# Tuning a nanobody against HspQ

Our target is the heat shock protein HspQ from Motilimonas. The site we are looking at takes in strand residues such as Y24, D27 and L62, a loop around E34, and the stretch from P82 to V87.

Here is the target: MTHCKFHMGQLVEHQVHGYRGVIYGVDAAFNLAEQQYQHLLSSGENIMQPWYLVMVDDSNKLAYIAESNLLESDDHEHIRHPMLAYVFAHFNGERYFLNESIH

And here is our starting binder, a nanobody: QVQLVESGGGLVQAGGSLRLSCAASGIIFPLNIMAWYRQDPGKQRALVARIELFGDTNYDDSVKGRFTISRDNAKNTVHLQMNSLKPEDTAVYYCNALNVLTRRDYWGQGTQVTVSS

This is the structural model for those sequences.
């Protein structure tokens, strides 16, 4: 059974690129049905590990990132992203909590 | 109930133009990547154009420079402006919406485009 290190609403940092973000989706393995991310199947990344949908701080970017490229963020500042309010209702100083009526 | 309703198809001579429209209801439109696909008889649907949440676009190589996808989040509509039409553009065109949170997609019923030589 694959265990995911990170959860919905968690603040993370990209290990190589250094940007922060918030997790808004979790896959136990690369979602092969997701056409918009098919280009990430190029060599180098293990598709059998967990992969995460991330809202990238201070941007309008949505990223799909392998677990091996993420760390828990030590910086607990708010994430600035235009999609944030559609997904999350509350920030408690450490993590975000989902909006009850996302449709 | 999610509904995507395409309109604007029809018969046009080669070199002509059509504007396809897709009206969406029952979705949170700003959360959806919108796209147009085409289907030729006996073949699977193929991507024609996609527009991301904030306006970034992607086109199949065969339509670049001729087709333009656009979205209007206030009216819950997506459009495909089809210029310089060729007989090989003949197909049924489908509107697609992909919710980036639920990762579910929805399809319209399709609109026929026929380009005569």
């Amino acid at each position: 059974m694959t265990h995911c290190k990170f959860h919905m609403g968690q603040l993370v940092e990209h290990q190589v690129h250094g940007y922060r973000g918030v997790i808004y989706g979790v896959d136990a393995a690369f979602n092969l049905a997701e056409q918009q991310y098919q280009h990430l199947l190029s060599s180098g990344e293990n598709i059998m590990q967990p992969w995460y949908l991330v809202m990238v701080d201070d941007s309008n970017k949505l990223a799909y990132i392998a677990e091996s490229n993420l760390l828990e963020s030590d910086d607990h500042e708010h994430i600035r992203h235009p999609m944030l309010a559609y997904v999350f209702a509350h920030f408690n100083g450490e993590r975000y909590f989902l909006n009850e009526s996302i449709h | 109930q999610v509904q995507l309703v395409e309109s604007g198809g029809g018969l046009v001579q080669a070199g002509g133009s059509l504007r396809l429209s897709c009206a969406a209801s029952g979705i949170i439109f700003p959360l959806n990547i919108m796209a147009w696909y085409r289907q030729d008889p006996g073949k699977q649907r193929a991507l024609v154009a996609r527009i991301e949440l904030f306006g970034d676009t992607n086109y199949d190589d065969s339509v670049k420079g001729r087709f333009t996808i656009s979205r209007d989040n206030a009216k819950n509509t997506v459009h495909l402006q089809m210029n310089s039409l060729k007989p090989e553009d003949t197909a049924v065109y489908y509107c697609n919406a992909l919710n980036v949170l639920t990762r579910r997609d929805y399809w319209g019923q399709g609109t026929q485009v026929t380009v005569s030589s």

Each chain is numbered sequentially, with no antibody numbering scheme. Nobody has measured binding here; every structure and outcome comes from a prediction model. Each mutant is made from the best design so far, the working design, and compared with it. Mutations are always in the binder.

## I to T at position 33, L to W at position 98

Once these mutations are introduced, the predicted interaction strengthens, and this becomes the working design. In CDR3, L98 only grazed the target's E34 and Q36, whereas W98 packs against both and hydrogen-bonds to E34. T33, in CDR1, makes no lasting contact. The larger ring is a plausible explanation, but the mutations come together, so we cannot credit either.

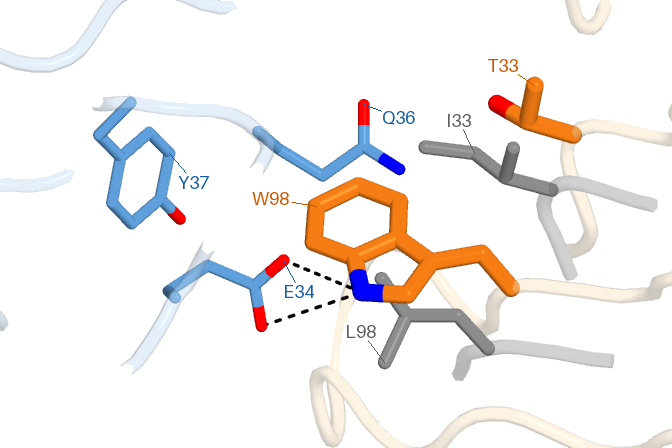
Positions 33 (I to T) and 98 (L to W) near E34, Q36 and Y37, with old side chains gray, new ones orange and target residues blue. Only one of the repeated predictions is pictured each time, with dashes for its possible hydrogen bonds; the discussion ignores those that don't recur across predictions.

## W to V at position 98

This mutant should bind less tightly than the working design. V98 loses the hydrogen bond to the target's E34 and the packing on E34 and Q36. Valine is probably too short to reach that loop.

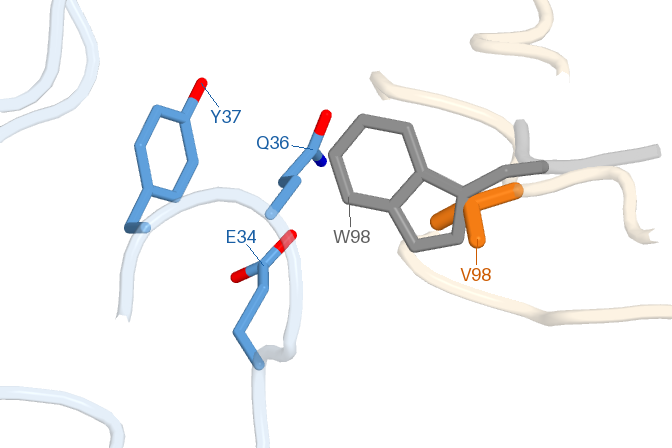
W to V at position 98, beside the target's E34, Q36 and Y37.

## I to K at position 28, P to K at position 30, R to G at position 103

Against the working design, predicted binding is far weaker, and the model cannot place the binder reliably. I28 and P30 made only glancing contacts, but R103, in CDR3, formed a salt bridge with the target's D27, hydrogen-bonded to its Y37 and packed on its L53. Losing arginine is our suspect, though three things have changed.

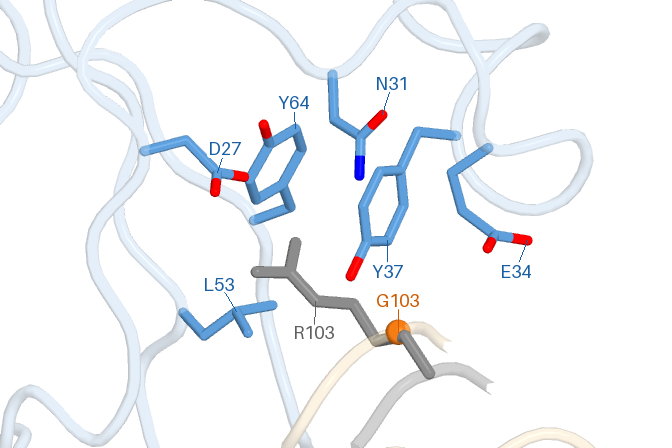
R to G at position 103, among the target's D27, E34, Y37 and L53.

## R to S at position 50, F to V at position 54

With these CDR2 mutations, the modelled interaction weakens. S50 gives up only a faint touch on the target's Q36. F54 lay against the target's N60, P82 and M83, and V54 keeps just N60, so lost hydrophobic packing may be the cost.

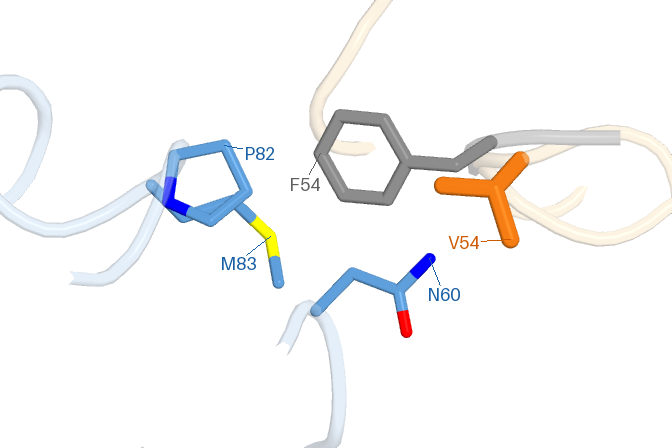
F to V at position 54, by the target's N60, P82 and M83.

## R to K at position 103

The lysine mutant should bind far less tightly, and no dependable pose emerges. Notice that we have kept the positive charge. The pocket around the target's D27 and Y37 apparently needs more, perhaps arginine's reach and its flat group of several hydrogen-bond donors.

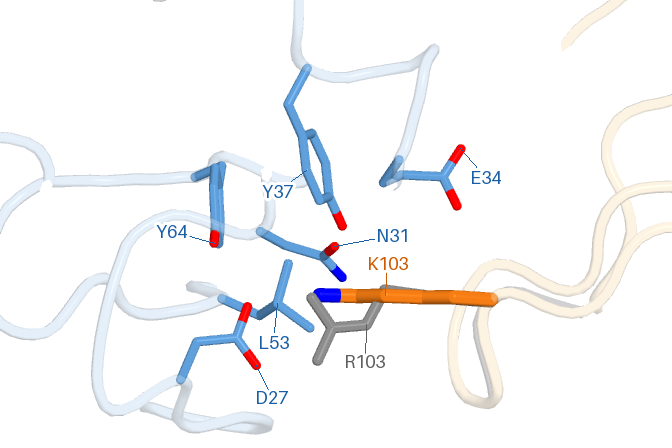
R to K at position 103, laid onto the earlier design's pose, with the target's D27, E34 and Y37.

## F to Y at position 54

Tyrosine versus phenylalanine is a predicted tie, so we keep F54. Y54 still packs on the target's N60 and M83, though it lets go of P82. Keeping an aromatic ring seems to be enough.

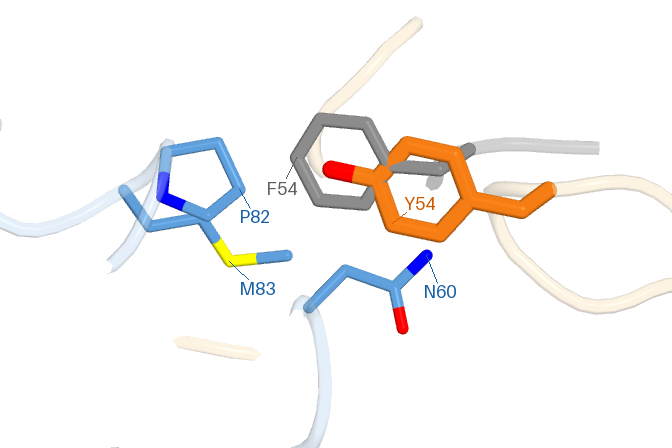
F to Y at position 54, by the target's N60, P82 and M83.

## L to Y at position 53, F to W at position 54

With both in place, the predicted interaction stays about the same, and we keep neither. Y53 retains leucine's contact with the target's M83, adds N60 and L62, and hydrogen-bonds to H81 and the N60 backbone. W54, however, leaves P82 and M83 for K61 and L62. The gains and losses may cancel.

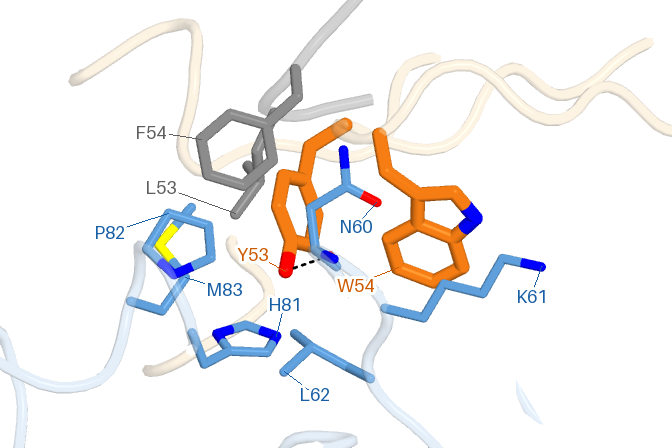
L to Y at position 53 and F to W at position 54, with the target's N60, K61, L62, H81 and M83.

## L to I at position 53, L to F at position 101, R to Y at position 103

We expect this mutant to bind far less tightly, and its placement is uncertain. Tyrosine cannot replace arginine's salt bridge to the target's D27. That might suffice, but we have also changed the leucines that rested on the target's M83, Y24 and V87.

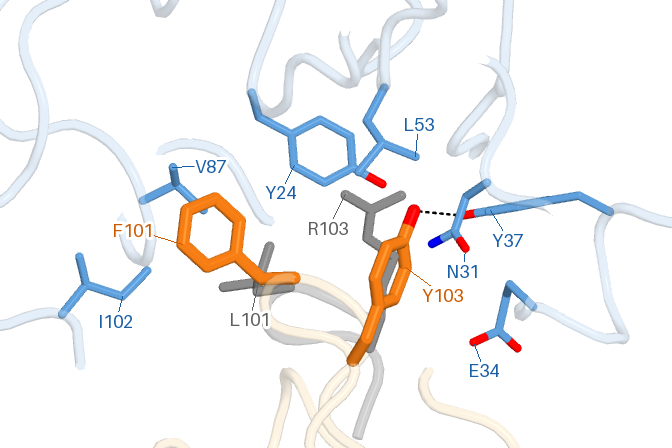
L to F at position 101 and R to Y at position 103, near the target's Y24, E34, Y37 and V87.

## L to Y at position 53, W to R at position 98

This pair comes out weaker in the prediction. R98 forms a salt bridge with the target's E34 but lacks tryptophan's packing, and this time Y53 finds no stable partner. The new charge pair apparently cannot cover those losses.

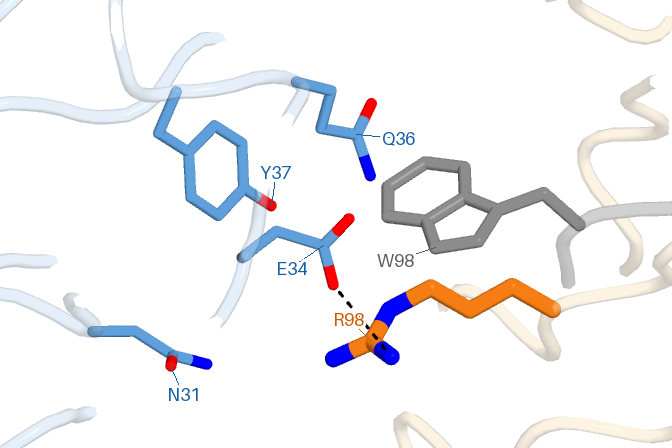
W to R at position 98, beside the target's E34, Q36 and Y37.

## L to P at position 53

Once proline is introduced, the predicted interaction strengthens greatly, and we have a new working design. P53 packs on the target's M83, just as leucine did. Next door, though, F54 gains a backbone hydrogen bond to the target's N60, and the CDR3 contacts rearrange. Proline restricts the backbone, so it may hold CDR2 in a shape that suits this surface.

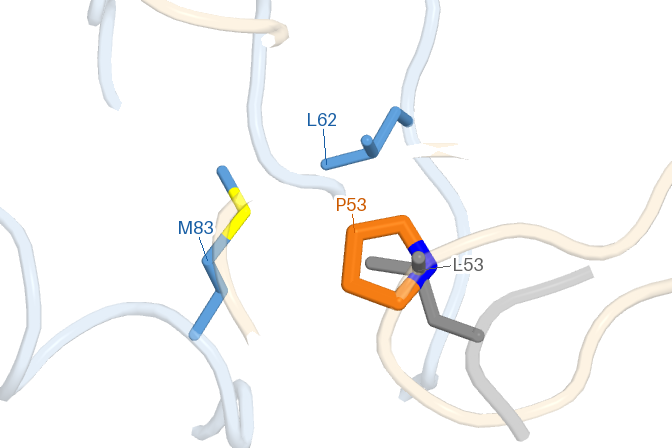
L to P at position 53, against the target's L62 and M83.

## F to L at position 54, W to L at position 98

This double mutant should bind far less tightly. F54 covered the target's P82, M83 and Y86, while L54 reaches only N60, and L98 merely brushes E34 and Q36. CDR1 loses packing too. We cannot divide the blame from this mutant alone.

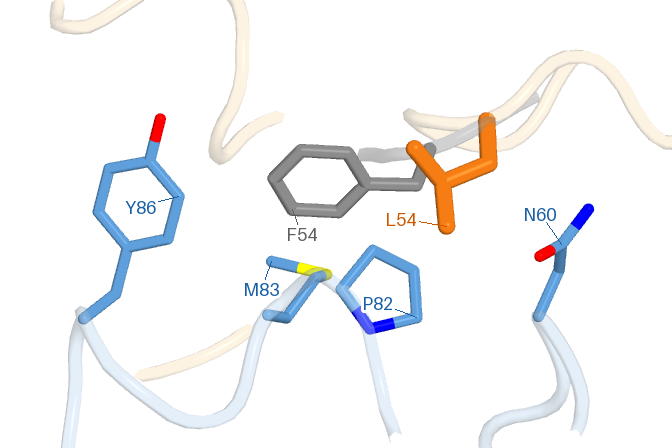
F to L at position 54, by the target's N60, P82, M83 and Y86.

## I to T at position 28, R to P at position 50, T to A at position 57

Compared with the working design, predicted binding is stronger, so all three carry forward. P50 packs on the target's Q36 as arginine did, and positions 28 and 57 stay clear of the target. Elsewhere, D56 settles against the target's K61, and W98 regains a hydrogen bond to E34. The mutated residues' own contacts do not explain the gain.

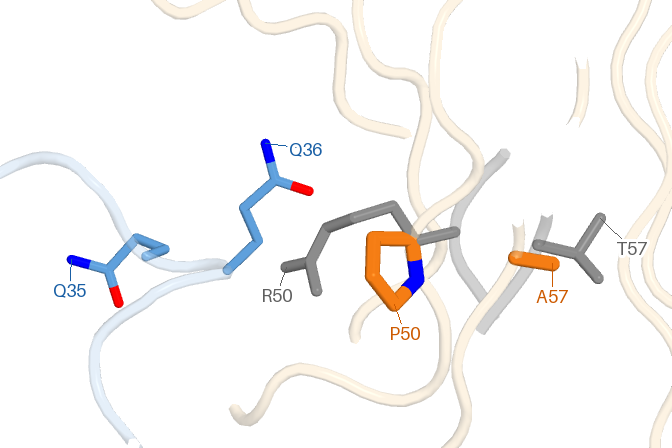
R to P at position 50 and T to A at position 57, with the target's Q35 and Q36.

## L to F at position 31, T to Q at position 33, P to R at position 50

With these three, the modelled interaction weakens sharply. F31 keeps leucine's partners, the target's M83 and Y86, but the binder shifts, and its E52 and P53 come off the target's L62. The bulkier side chains may be pushing CDR2 out of place.

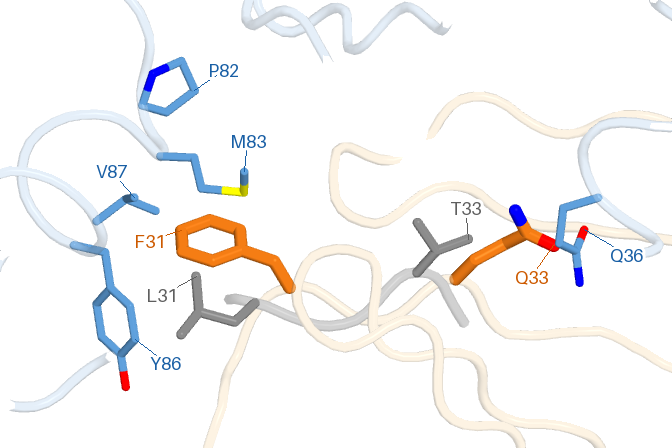
L to F at position 31 and T to Q at position 33, near the target's Q36, M83 and Y86.

## L to F at position 31, R to L at position 103

This mutant should bind far less tightly, and the model settles on no trustworthy pose. R103 was bridging the target's D27 and E34, which uncharged leucine cannot do. That fits our other substitutions here, although F31 may contribute.

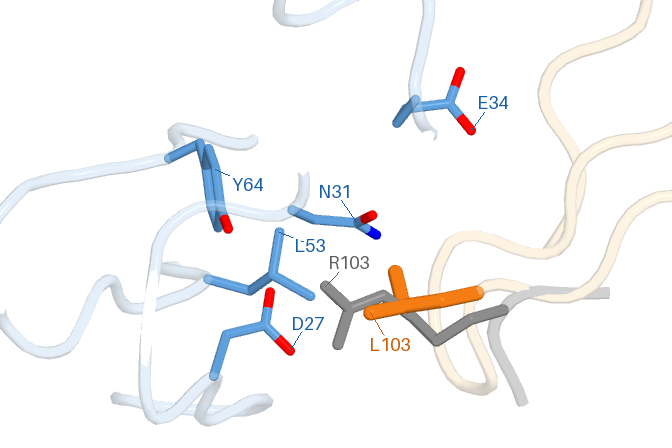
R to L at position 103, among the target's D27, E34 and L53.

## L to S at position 101

Serine is predicted to be weaker than leucine. L101, in CDR3, nestles against the target's Y24, V87 and I102, and S101 holds none of them. A small polar side chain probably leaves this hydrophobic patch unfilled.

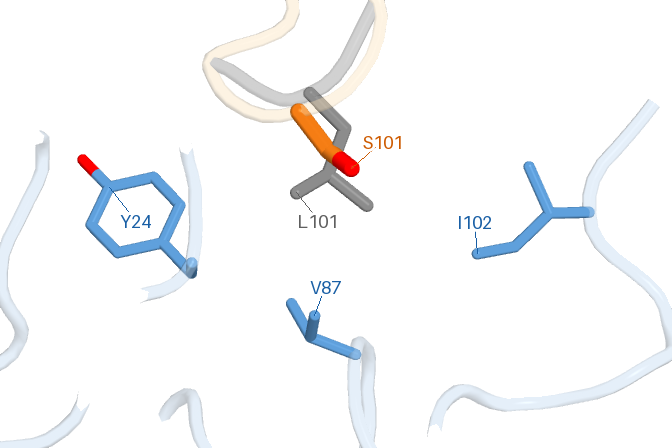
L to S at position 101, facing the target's Y24, V87 and I102.

## F to I at position 54

Once isoleucine is introduced, the predicted interaction weakens greatly. I54 still meets the target's P82 and M83, but loses Y86 and the backbone hydrogen bond to N60. The binder's L31 and V100 also slip off M83. Hydrophobicity alone seems insufficient; the flat ring appears to matter.

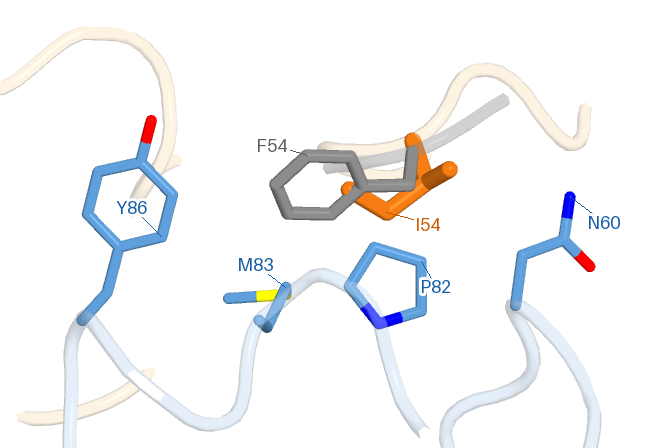
F to I at position 54, by the target's N60, P82, M83 and Y86.

## T to V at position 33, P to N at position 53, D to A at position 105

We expect far looser binding from this mutant. Little changes in the contacts at 33 or 105, but N53 only skims the target's L62 and M83, and the binder's E52 loses its hydrogen bond to the L62 backbone. That fits proline shaping CDR2, without isolating it.

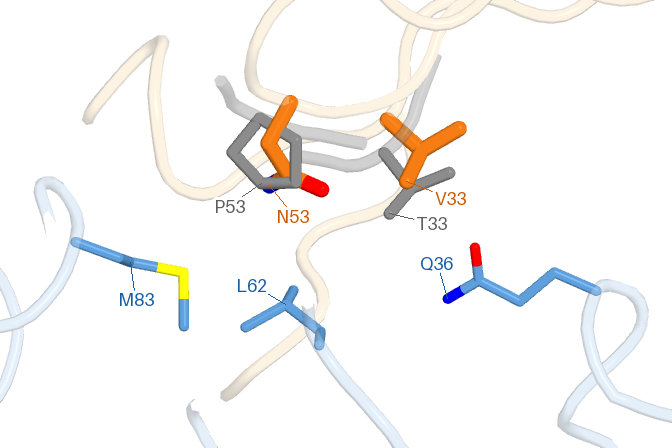
P to N at position 53 and T to V at position 33, with the target's Q36, L62 and M83.

## L to Y at position 101

Against the working design, tyrosine is predicted to be far weaker. Y101 keeps the target's V87 and I102 but trades Y24 for M8, while the binder's E52 and P53 lose the target's L62. The ring may be too large, disturbing the fit well beyond its own patch.

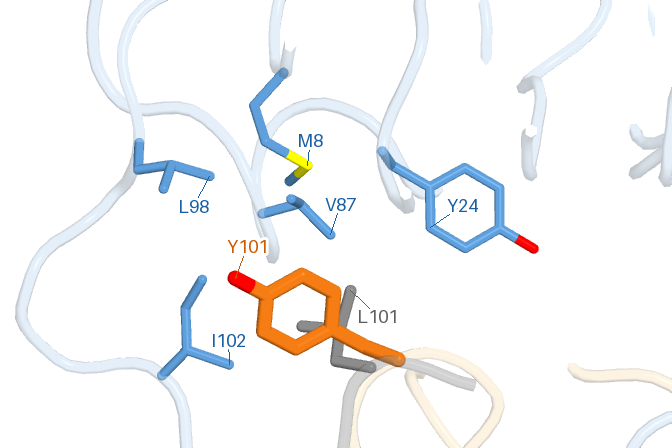
L to Y at position 101, facing the target's M8, Y24, V87 and I102.

## W to L at position 98

With leucine restored, the predicted interaction is essentially unchanged, and we keep W98. L98 gives up the hydrogen bond to the target's E34 and most packing, but the binder's framework residues R45 and L47 gain backbone hydrogen bonds to the target's Q35, perhaps compensating. This suggests that position 54 drove the loss when 54 and 98 both became leucine.

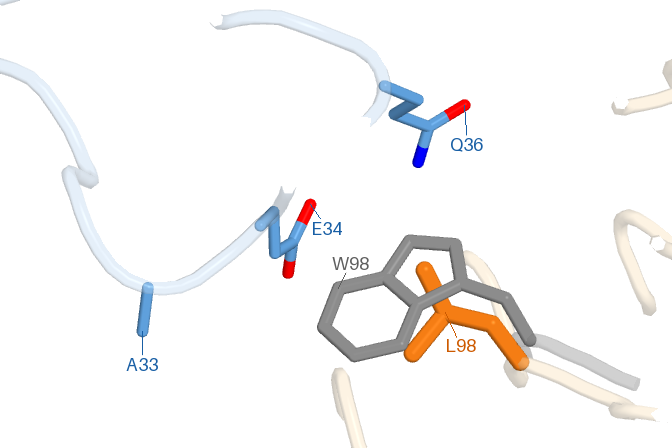
W to L at position 98, beside the target's A33, E34 and Q36.

## What this target wants

Our best design differs from the start by T28, T33, P50, P53, A57 and W98. It is predicted to bind far better, with a confidently modelled interface.

Its sequence is: QVQLVESGGGLVQAGGSLRLSCAASGITFPLNTMAWYRQDPGKQRALVAPIEPFGDANYDDSVKGRFTISRDNAKNTVHLQMNSLKPEDTAVYYCNAWNVLTRRDYWGQGTQVTVSS

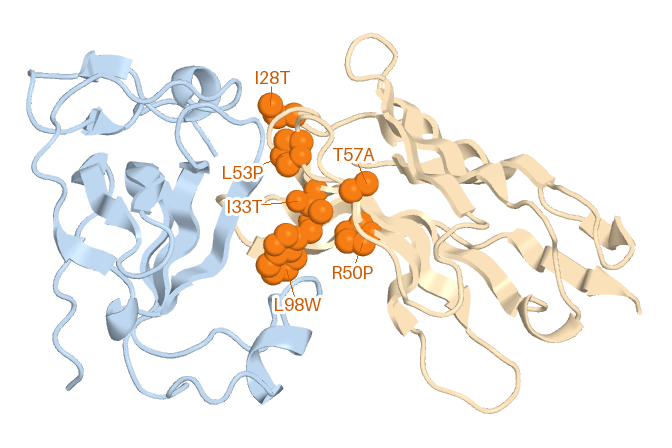
The final complex, with the target pale blue, the binder pale orange and side chains that differ from the start as orange spheres.

So what do the predictions favor? They favor arginine at binder position 103, facing the target's D27 and E34; every mutant without it loses a reliable pose, even with lysine. In CDR2, they favor proline at 53 against the target's L62 and M83, followed by an aromatic ring at 54 over P82, M83 and Y86. At 101, they favor a medium-sized hydrophobic side chain, leucine, for the target's Y24, V87 and I102. Position 98 is more forgiving, taking tryptophan or, in the final setting, leucine.

They argue against aliphatic side chains at 54, serine or tyrosine at 101, and valine at 98. And be wary of changes that pull the binder's E52 and P53 off the target's L62, a loss that recurs in mutants predicted to bind far less tightly.